Recognition of a bacterial carrier domain by an antibody Fv

A serine at the start of a helix was the landmark of this site on a bacterial carrier domain-containing protein. In the starting complex it formed hydrogen bonds with the backbone of the antibody's light chain, beside a largely hydrophobic surface flanked by acidic residues. All structures and outcomes here were computed rather than measured, so every effect on binding should be read as a prediction.

Target sequence: MISDKLKKSILKTLELEDWDIRDETTADQIPGWDSLNHVRVIMDVEKAYSVRLKGLEILKLKNIGELQRLVDSKHG

Starting antibody: VH: QVQLQESGPGLVKPSQTLSLTCSFSGFSLSTSGEGVGWIRQPSGKGLEWLAHINSKDKKSYNPSLKSRLTISKDTSKNQVSLKITSVTAADTAVYFCAHVILPGWLPLYWGQGTLVTVSS VL: DIQMTQSTSSLSASVGDRVTITCRASQSVHLVLNWYQQKPGKAVKLLIYYARYLNSGVPSRFSGSGSGTDYTLTISSLQQEDFATYFCQQTVRLPLTFGQGTKLEIK

Predicted complex (target, then binder):
């Protein structure tokens, strides 16, 4: 389940008004998610959740649901 | 474990076509976000990106070489191929394939490289 | 195309030294910059990605910093196994481009 907090962070970074983001949604399915914005999304999520994500954790993510679970695990 | 291995002819004559194969394990090109890229390094020189193919068969080429490059994949065999036509001595290099993670275009795991020499 | 320049082609240092390797881009790469280690006969190894994230298995003595056009790789206390060639790379824009490399040699 994608939280409103995570969805708003992603949409704000990508300058999207709305988009259907689900657990299975991959980055390539979301408009504007190029390499520059990939880095920005990661950094904005770290800021929004006050967490530091590790390299392997970021690289193993397959979809937005896994990103949500990862940030949830840091507040755990 | 992600592993990649390049194979190629070793020696190619000028004007011929260079064919390279990357065989890999530990990931599949049927999975979104996965891709394979080719990078080369002439002796004593820097690295040059050549081409990339992703799980959706989207192909990207270095524009300076695009007219001579063809990349393709065989997902069932876990293989990616690169062809370079009309080779010259300038194509002599070590050729690497790499596991390139999208959307960040990150060459995370590399093969050990294969030397190709273009000589008469 | 974005050109990546490593102005120093070779560095001599001793075990225990603090070493800094620099990389300059011809235009801003917005932290979308990676660092690699290359040793003869070995696969190229990703050290740092997106300017500052340490790849899994890379010792904490490696760090990356910088912004805009200017980036650095730092080795805080050089070890025997760190003598290698180091490359920067941008992935903000195709074609992907690399610096020429900086060879780190034993003094």
């Amino acid at each position: 389940m994608i939280s409103d907090k995570l969805k708003k962070s992603i949409l704000k970074t990508l300058e999207l008004e709305d988009w259907d983001i689900r657990d299975e949604t991959t980055a390539d399915q979301i408009p504007g998610w190029d390499s520059l914005n990939h880095v920005r999304v990661i950094m904005d999520v770290e800021k929004a959740y006050s967490v530091r994500l590790k390299g392997l954790e970021i690289l193993k993510l397959k979809n937005i649901g896994e990103l949500q679970r990862l940030v949830d695990s840091k507040h755990g | 474990q992600v592993q990649l291995q390049e194979s190629g002819p070793g020696l190619v004559k000028p004007s011929q076509t260079l064919s390279l194969t990357c065989s890999f394990s530990g990931f599949s090109l049927s999975t979104s976000g996965e891709g394979v890229g080719w990078i080369r390094q002439p002796s004593g020189k820097g690295l040059e990106w050549l081409a990339h193919i992703n799980s959706k068969d989207k192909k990207s080429y270095n524009p300076s070489l695009k007219s001579r490059l063809t990349i393709s994949k065989d997902t069932s065999k876990n293989q990616v191929s690169l062809k370079i036509t009309s080779v010259t001595a300038a194509d002599t290099a070590v050729y690497f394939c790499a596991h390139v993670i999208l959307p960040g275009w990150l060459p995370l795991y590399w093969g050990q490289g294969t030397l190709v020499t273009v000589s008469s | 195309d974005i050109q990546m320049t490593q102005s120093t082609s070779s560095l001599s240092a001793s075990v225990g030294d603090r070493v800094t390797i620099t990389c300059r881009a011809s235009q801003s790469v917005h932290l979308v910059l990676n660092w690699y280690q290359q040793k003869p006969g070995k696969a190229v190894k990703l050290l740092i990605y997106y300017a500052r994230y340490l790849n899994s298995g890379v010792p904490s003595r490696f760090s990356g910093s910088g912004s805009g056009t200017d980036y650095t790789l730092t080795i805080s206390s050089l070890q025997q196994e760190d003598f290698a060639t180091y490359f920067c790379q941008q992935t903000v824009r195709l074609p992907l481009t690399f610096g020429q490399g900086t060879k780190l040699e034993i003094k």

Numbering is sequential along each chain and follows no antibody scheme. Antibody residues are marked heavy or light, and all others belong to the target. At the start, light T91 and light V92 held the serine, S35, while light Y50 lay against H38 and V39. Heavy K56 and light R52 formed salt bridges with D28 and E46, respectively.

Trial 1 combined heavy L108V + light V32L. The heavy-chain leucine had rested on L59, and the light-chain valine on S35, L36 and V39. The pair was expected to hurt binding. No reliable pose emerged to show which substitution was responsible, and the starting antibody remained the current lead.

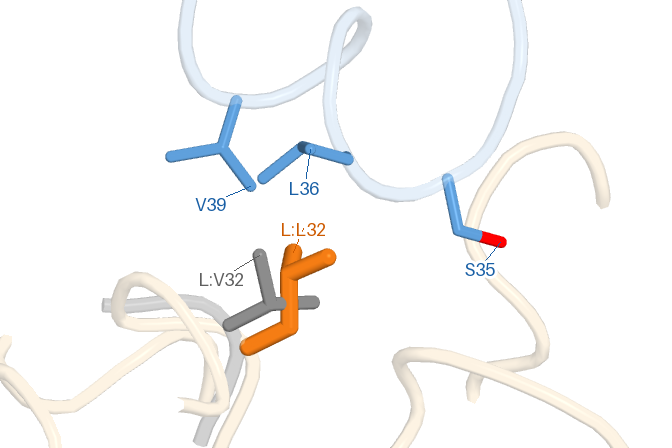
Light V32L is shown near S35, L36 and V39, with the old side chain gray, the new one orange and target residues blue. In every panel, a dashed line is a polar contact in that particular model; a bond that most other predictions lack is treated as absent in the text.

Trial 2 made heavy W105I in CDR-H3, where tryptophan had only grazed S35. The predicted effect was positive, and this design became the current lead. Isoleucine packed against S35, while light V32 lost its contact with that serine. A compact, branched side chain may have fitted the start of the helix better than a broad indole.

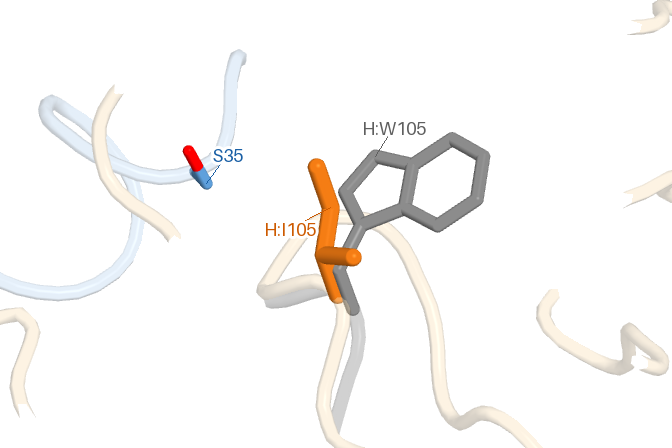
Heavy W105I is shown beside target S35.

Trial 3 introduced light L31A + light L54F. The first leucine had packed against M43, and the second had brushed G55. The pair was predicted to be advantageous, and both substitutions were carried forward. Alanine scarcely reached V39 and M43, phenylalanine only skimmed G55 and L56, and light R52 lost contact with M43. These sparse contacts did not explain the gain.

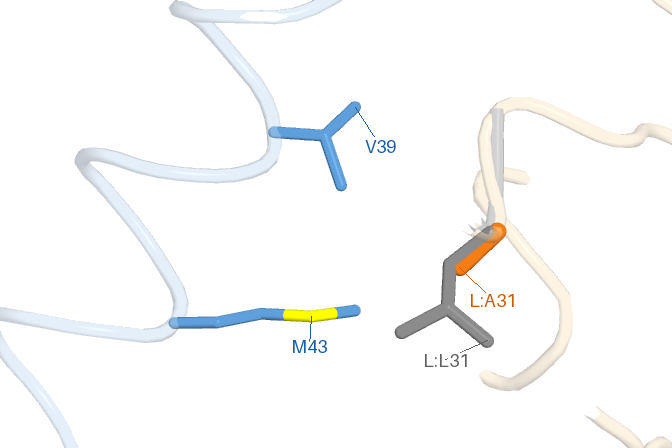
Light L31A is shown with target V39 and M43.

Trial 4 tested heavy I105P, replacing the isoleucine that lay against S35. The change was computed to be strongly unfavorable. Proline kept only a marginal contact with the serine. Its ring restricts the backbone and removes an amide hydrogen, so it may also have disturbed the shape of CDR-H3.

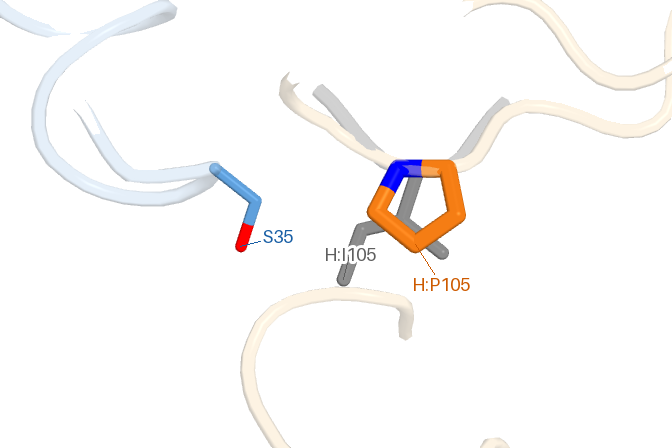
Heavy I105P is shown next to target S35.

Trial 5 joined heavy I101L + light Y49F. The isoleucine had made no steady target contact, while the tyrosine, a framework residue, had packed against G55 and L59 and hydrogen-bonded to the G55 backbone. The pair was expected to help greatly, and both substitutions entered the current lead. The new leucine just reached L59. Phenylalanine gave up the hydrogen bond but packed against I58 as well as G55 and L59, while light Y50 gained I42 and light Y53 left G55. Losing the hydroxyl plausibly let the ring settle into the hydrophobic patch, although this trial could not divide the credit.

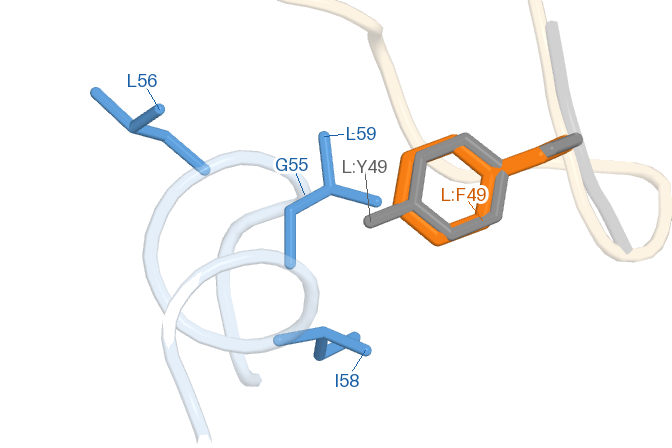
Light Y49F is shown among target G55, L56, I58 and L59.

Trial 6 made heavy L108I at a leucine that contacted L59. The substitution was predicted to be tolerated, with no clear gain, and was not kept. Isoleucine met the same target residue, suggesting that either isomer could supply this nonpolar contact.

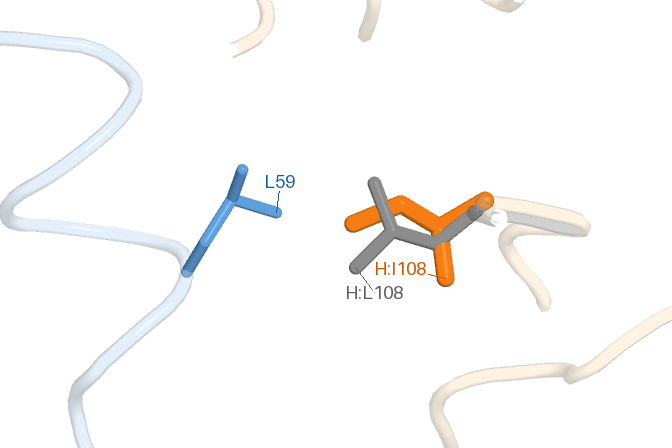
Heavy L108I is shown with target L59.

Trial 7 combined heavy G104T + light F49Y. Glycine had lightly touched S35 and H38, and phenylalanine had covered G55, I58 and L59. The predicted effect was strongly negative. Threonine made a backbone hydrogen bond to S35 and packed against H38, but heavy P103 lost its backbone bond with S35, heavy I105 left S35, and heavy L108 left L59. Tyrosine regained the G55 hydrogen bond and lost I58. Either substitution may have displaced more useful contacts than it added.

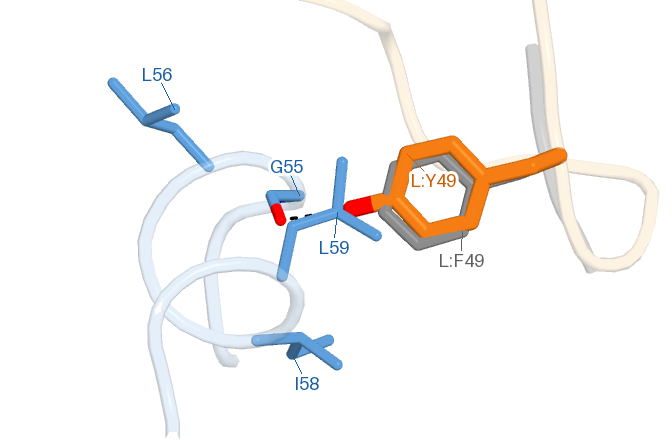
Light F49Y is shown with target G55, L56, I58 and L59.

Trial 8 made light A31L, restoring leucine where alanine had scarcely reached V39 and M43. The change was computed to be neutral, so alanine stayed. Leucine recovered its packing against M43, while light Y50 lost I42. This indifference suggested that light L54F had supplied the gain in trial 3, though the surrounding sequence had since changed.

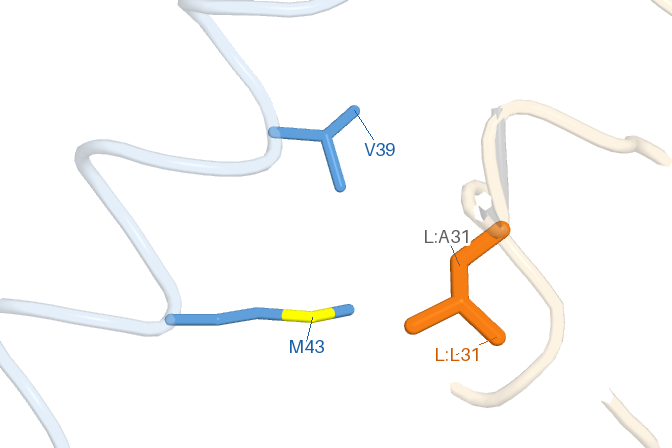
Light A31L is shown beside target V39 and M43.

Trial 9 paired light H30M + light F49N. Histidine had leaned on L36, and phenylalanine on G55, I58 and L59. The pair was predicted to be severely damaging. The complex could not be modeled with confidence, so its contacts were unknown. A small polar asparagine seemed a poor match for the hydrophobic patch, but methionine could also have contributed.

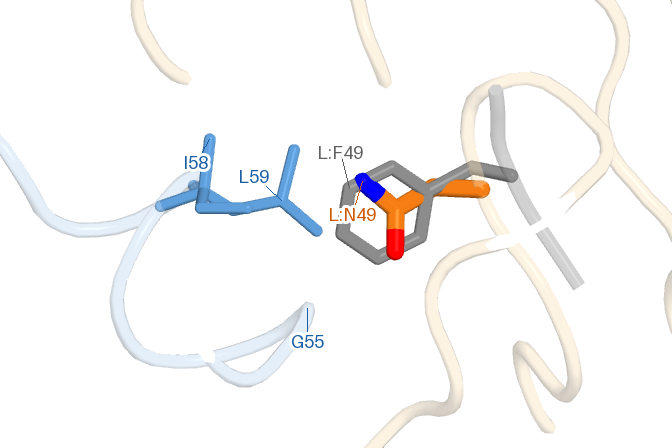
Light F49N is shown near target G55, I58 and L59.

Trial 10 introduced heavy L101E + heavy I105E, where leucine had brushed L59 and isoleucine had packed against S35. The pair was expected to make little difference and was not adopted. Each glutamate only grazed its predecessor's partner, and light V92 lost its hydrogen bond to S35. Both positions may have been exposed enough to keep a charge in water. Lost packing alone therefore seemed unlikely to explain the proline result in trial 4.

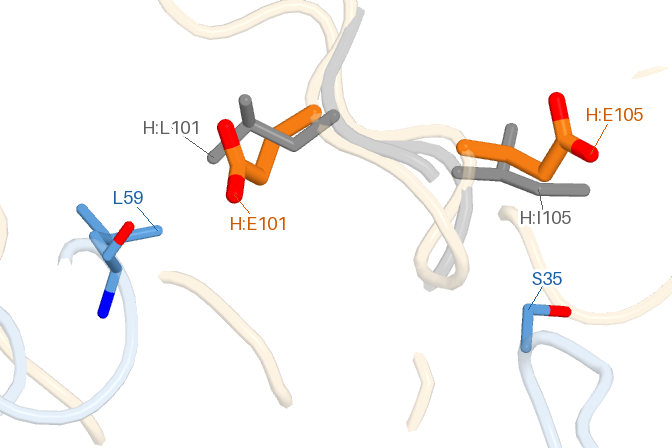
Heavy L101E + heavy I105E are shown with target S35 and L59.

Trial 11 combined heavy I105P + light F49Y, replacing one residue that touched S35 and another that covered G55, I58 and L59. The result was computed to be highly unfavorable. Proline hardly reached S35, and heavy P103 lost both its W33 packing and its S35 backbone bond. Tyrosine again exchanged I58 for the G55 hydrogen bond, and light Y50 lost I42. Since proline alone had carried a large predicted penalty, the tyrosine's share was uncertain.

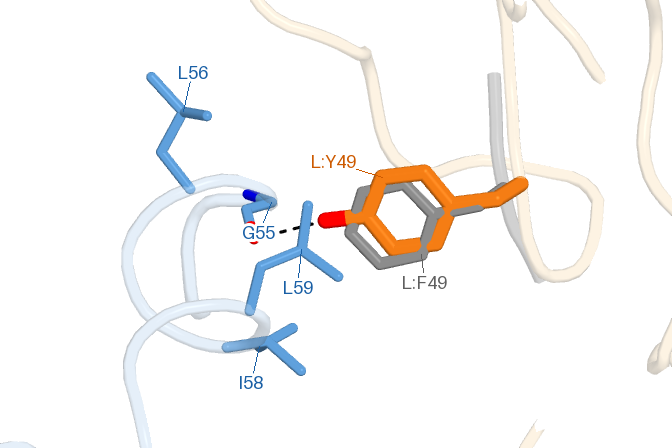
Light F49Y is shown beside target G55, L56, I58 and L59.

Trial 12 made light F49V + light F54H. The first ring had packed against G55, I58 and L59, and the second had skimmed G55 and L56. The pair was expected to hurt substantially. Valine retained only L59, histidine formed a backbone-to-backbone hydrogen bond with G55, and light Y50 lost I42. Valine was probably too short to span the patch, although the two effects were not separated.

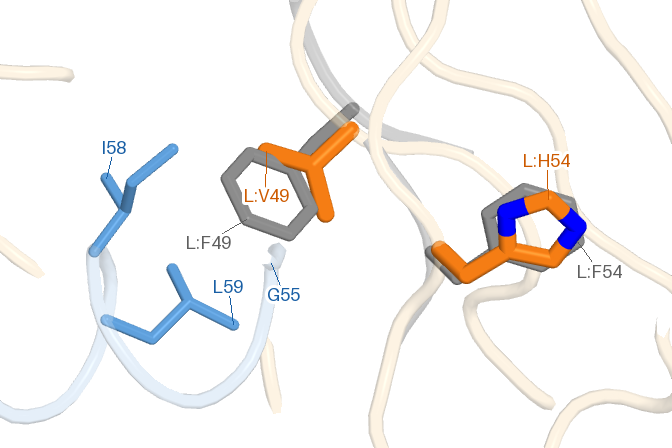
Light F49V + light F54H are shown with target G55, I58 and L59.

Trial 13 returned the same two phenylalanines, both adjoining G55, to their starting identities with light F49Y + light F54L. The predicted effect was negative and large. Tyrosine once more bonded to G55 and lost I58, while leucine skimmed G55 and L56 much as phenylalanine had. Elsewhere, the I42 contact passed from light Y50 to light Y53, and light V92 lost its S35 bond. With the heavy chain unchanged, at least one of these phenylalanines appeared important.

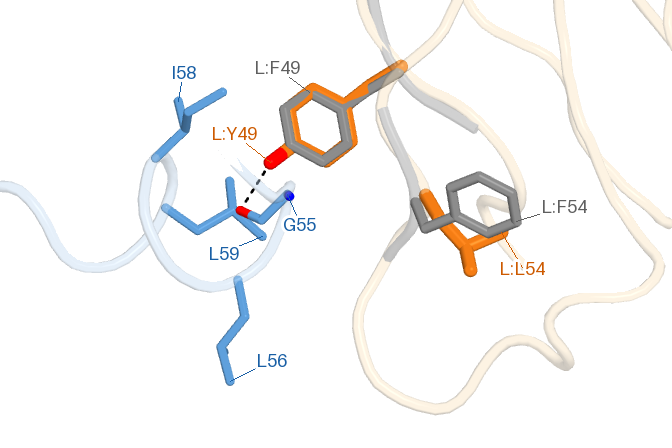
Light F49Y + light F54L are shown with target G55, L56, I58 and L59.

Trial 14 tested heavy G104Y at the glycine that lightly touched S35 and H38. It was predicted to be very damaging. Tyrosine packed against A27, W33 and H38 and made a backbone hydrogen bond to S35. However, heavy P103 lost W33 and its own S35 bond, and heavy L108 lost L59. As with threonine, adding a side chain here seemed to push the loop out of position.

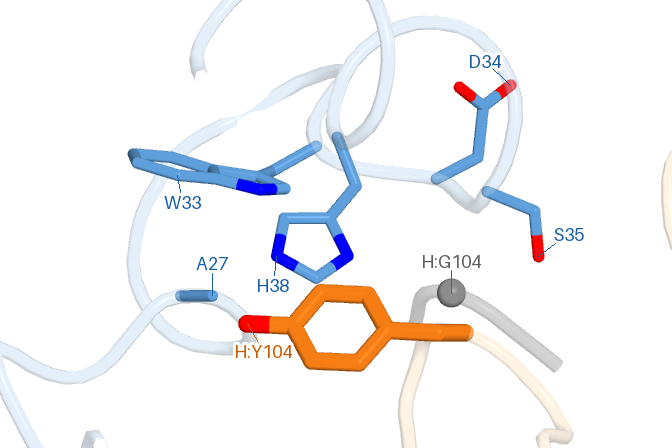
Heavy G104Y is shown among target A27, W33, D34, S35 and H38.

Trial 15 made light Y50I in CDR-L2, where tyrosine had spanned H38, V39 and I42. The substitution was computed to be strongly unfavorable. Isoleucine held only V39. Heavy L102 gained contacts with H38 and L59, while heavy P103 lost A27, W33 and its S35 bond. The tyrosine had probably both covered the helix and helped to position CDR-H3.

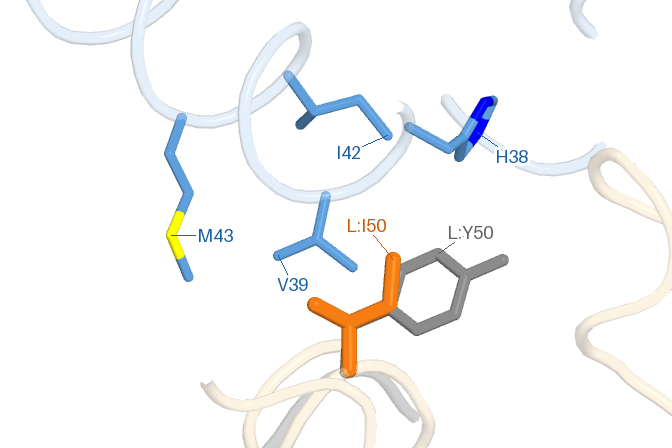
Light Y50I is shown with target H38, V39, I42 and M43.

Trial 16 replaced the same tyrosine, lying across H38, V39 and I42, through light Y50H. This was expected to hurt, though less than isoleucine. Histidine also held only V39, but heavy P103 kept its contacts and added D34. A smaller flat ring may have preserved the neighboring loop while covering too little of the helix.

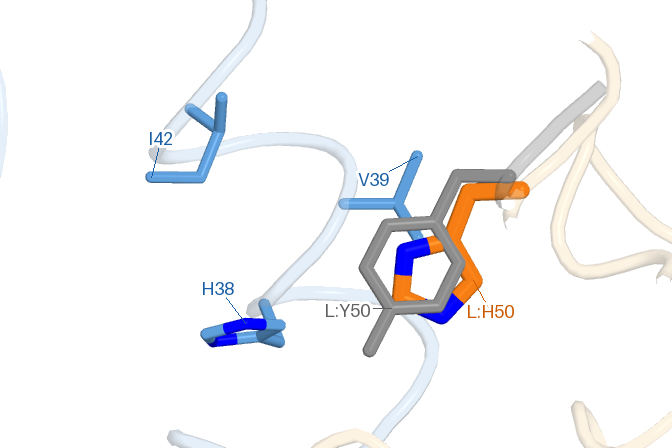
Light Y50H is shown beside target H38, V39 and I42.

Trial 17 tested light F49H at the ring that covered G55, I58 and L59. The predicted effect was strongly negative. Like tyrosine, histidine hydrogen-bonded to the G55 backbone and packed against G55 and L59 without I58. Light Y50 also lost I42. This single substitution supported the inference that nonpolar coverage was worth more here than a hydrogen bond.

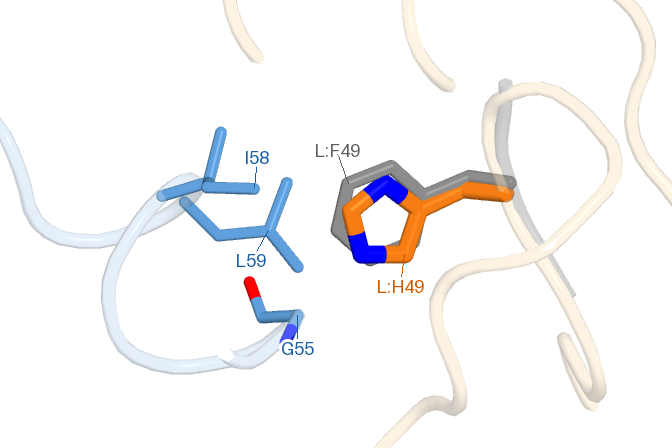
Light F49H is shown with target G55, I58 and L59.

Trial 18 combined light H30M + light Y50F. Histidine had contacted L36, and tyrosine H38, V39 and I42. The pair was predicted to be highly damaging. Methionine kept L36, and phenylalanine kept H38 and V39 but not I42. S35 lost its hydrogen bonds with heavy P103 and light V92 and its packing with heavy I105. A loosened hold on the serine was a plausible cause, though neither substitution could be singled out.

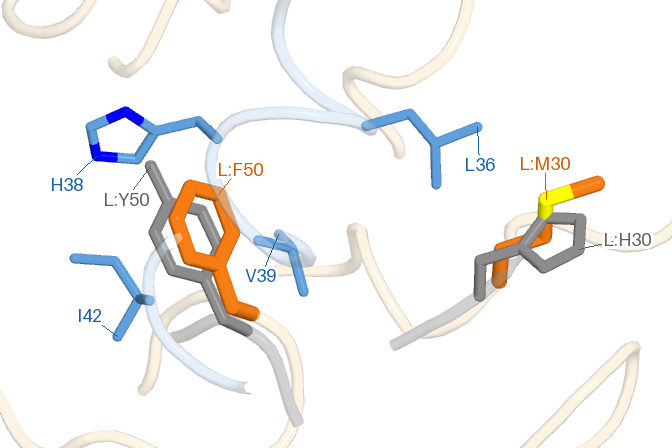
Light H30M + light Y50F are shown with target L36, H38, V39 and I42.

The best design overall was the one reached in trial 5, carrying heavy I101L + heavy W105I + light L31A + light Y49F + light L54F. It was computed to be far more favorable than the starting antibody, and its interface was modeled with confidence.

Final antibody: VH: QVQLQESGPGLVKPSQTLSLTCSFSGFSLSTSGEGVGWIRQPSGKGLEWLAHINSKDKKSYNPSLKSRLTISKDTSKNQVSLKITSVTAADTAVYFCAHVLLPGILPLYWGQGTLVTVSS VL: DIQMTQSTSSLSASVGDRVTITCRASQSVHAVLNWYQQKPGKAVKLLIFYARYFNSGVPSRFSGSGSGTDYTLTISSLQQEDFATYFCQQTVRLPLTFGQGTKLEIK

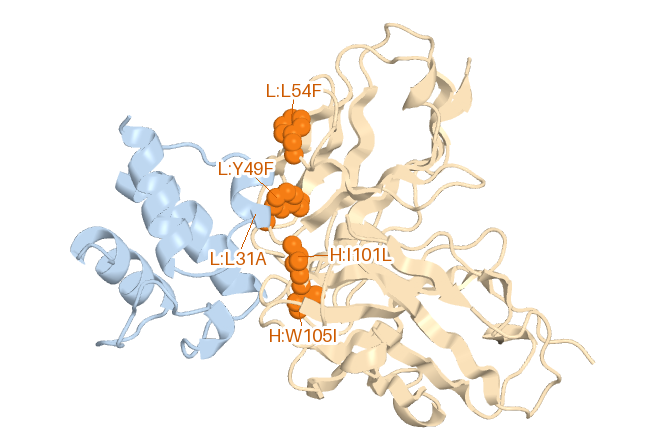
The final complex is shown with the target pale blue, the antibody pale orange and the side chains that differ from the start as orange spheres.

Against this target, the predictions favored two aromatic rings on the helical surface: phenylalanine at light 49 over G55, I58 and L59, and tyrosine at light 50 over H38, V39 and I42. They also favored holding S35 through the backbones of heavy P103, light T91 and light V92, with glycine at heavy 104 and isoleucine in preference to tryptophan at heavy 105. Leucine or isoleucine served at heavy 108, alanine or leucine served at light 31, and phenylalanine was probably useful at light 54. Light H30 and light V32 covered L36. The polar contacts of heavy S32 and heavy K56 with D28, and of light R52 and light Y53 with E46, were retained but never tested by substitution.

The predictions argued against smaller or more polar residues at light 49, smaller ones at light 50, a bulky side chain at heavy 104 and proline at heavy 105. In the models, an added hydrogen bond or contact was a poor exchange whenever it came with reduced coverage of I58 or the loss of the backbone bond between heavy P103 and S35.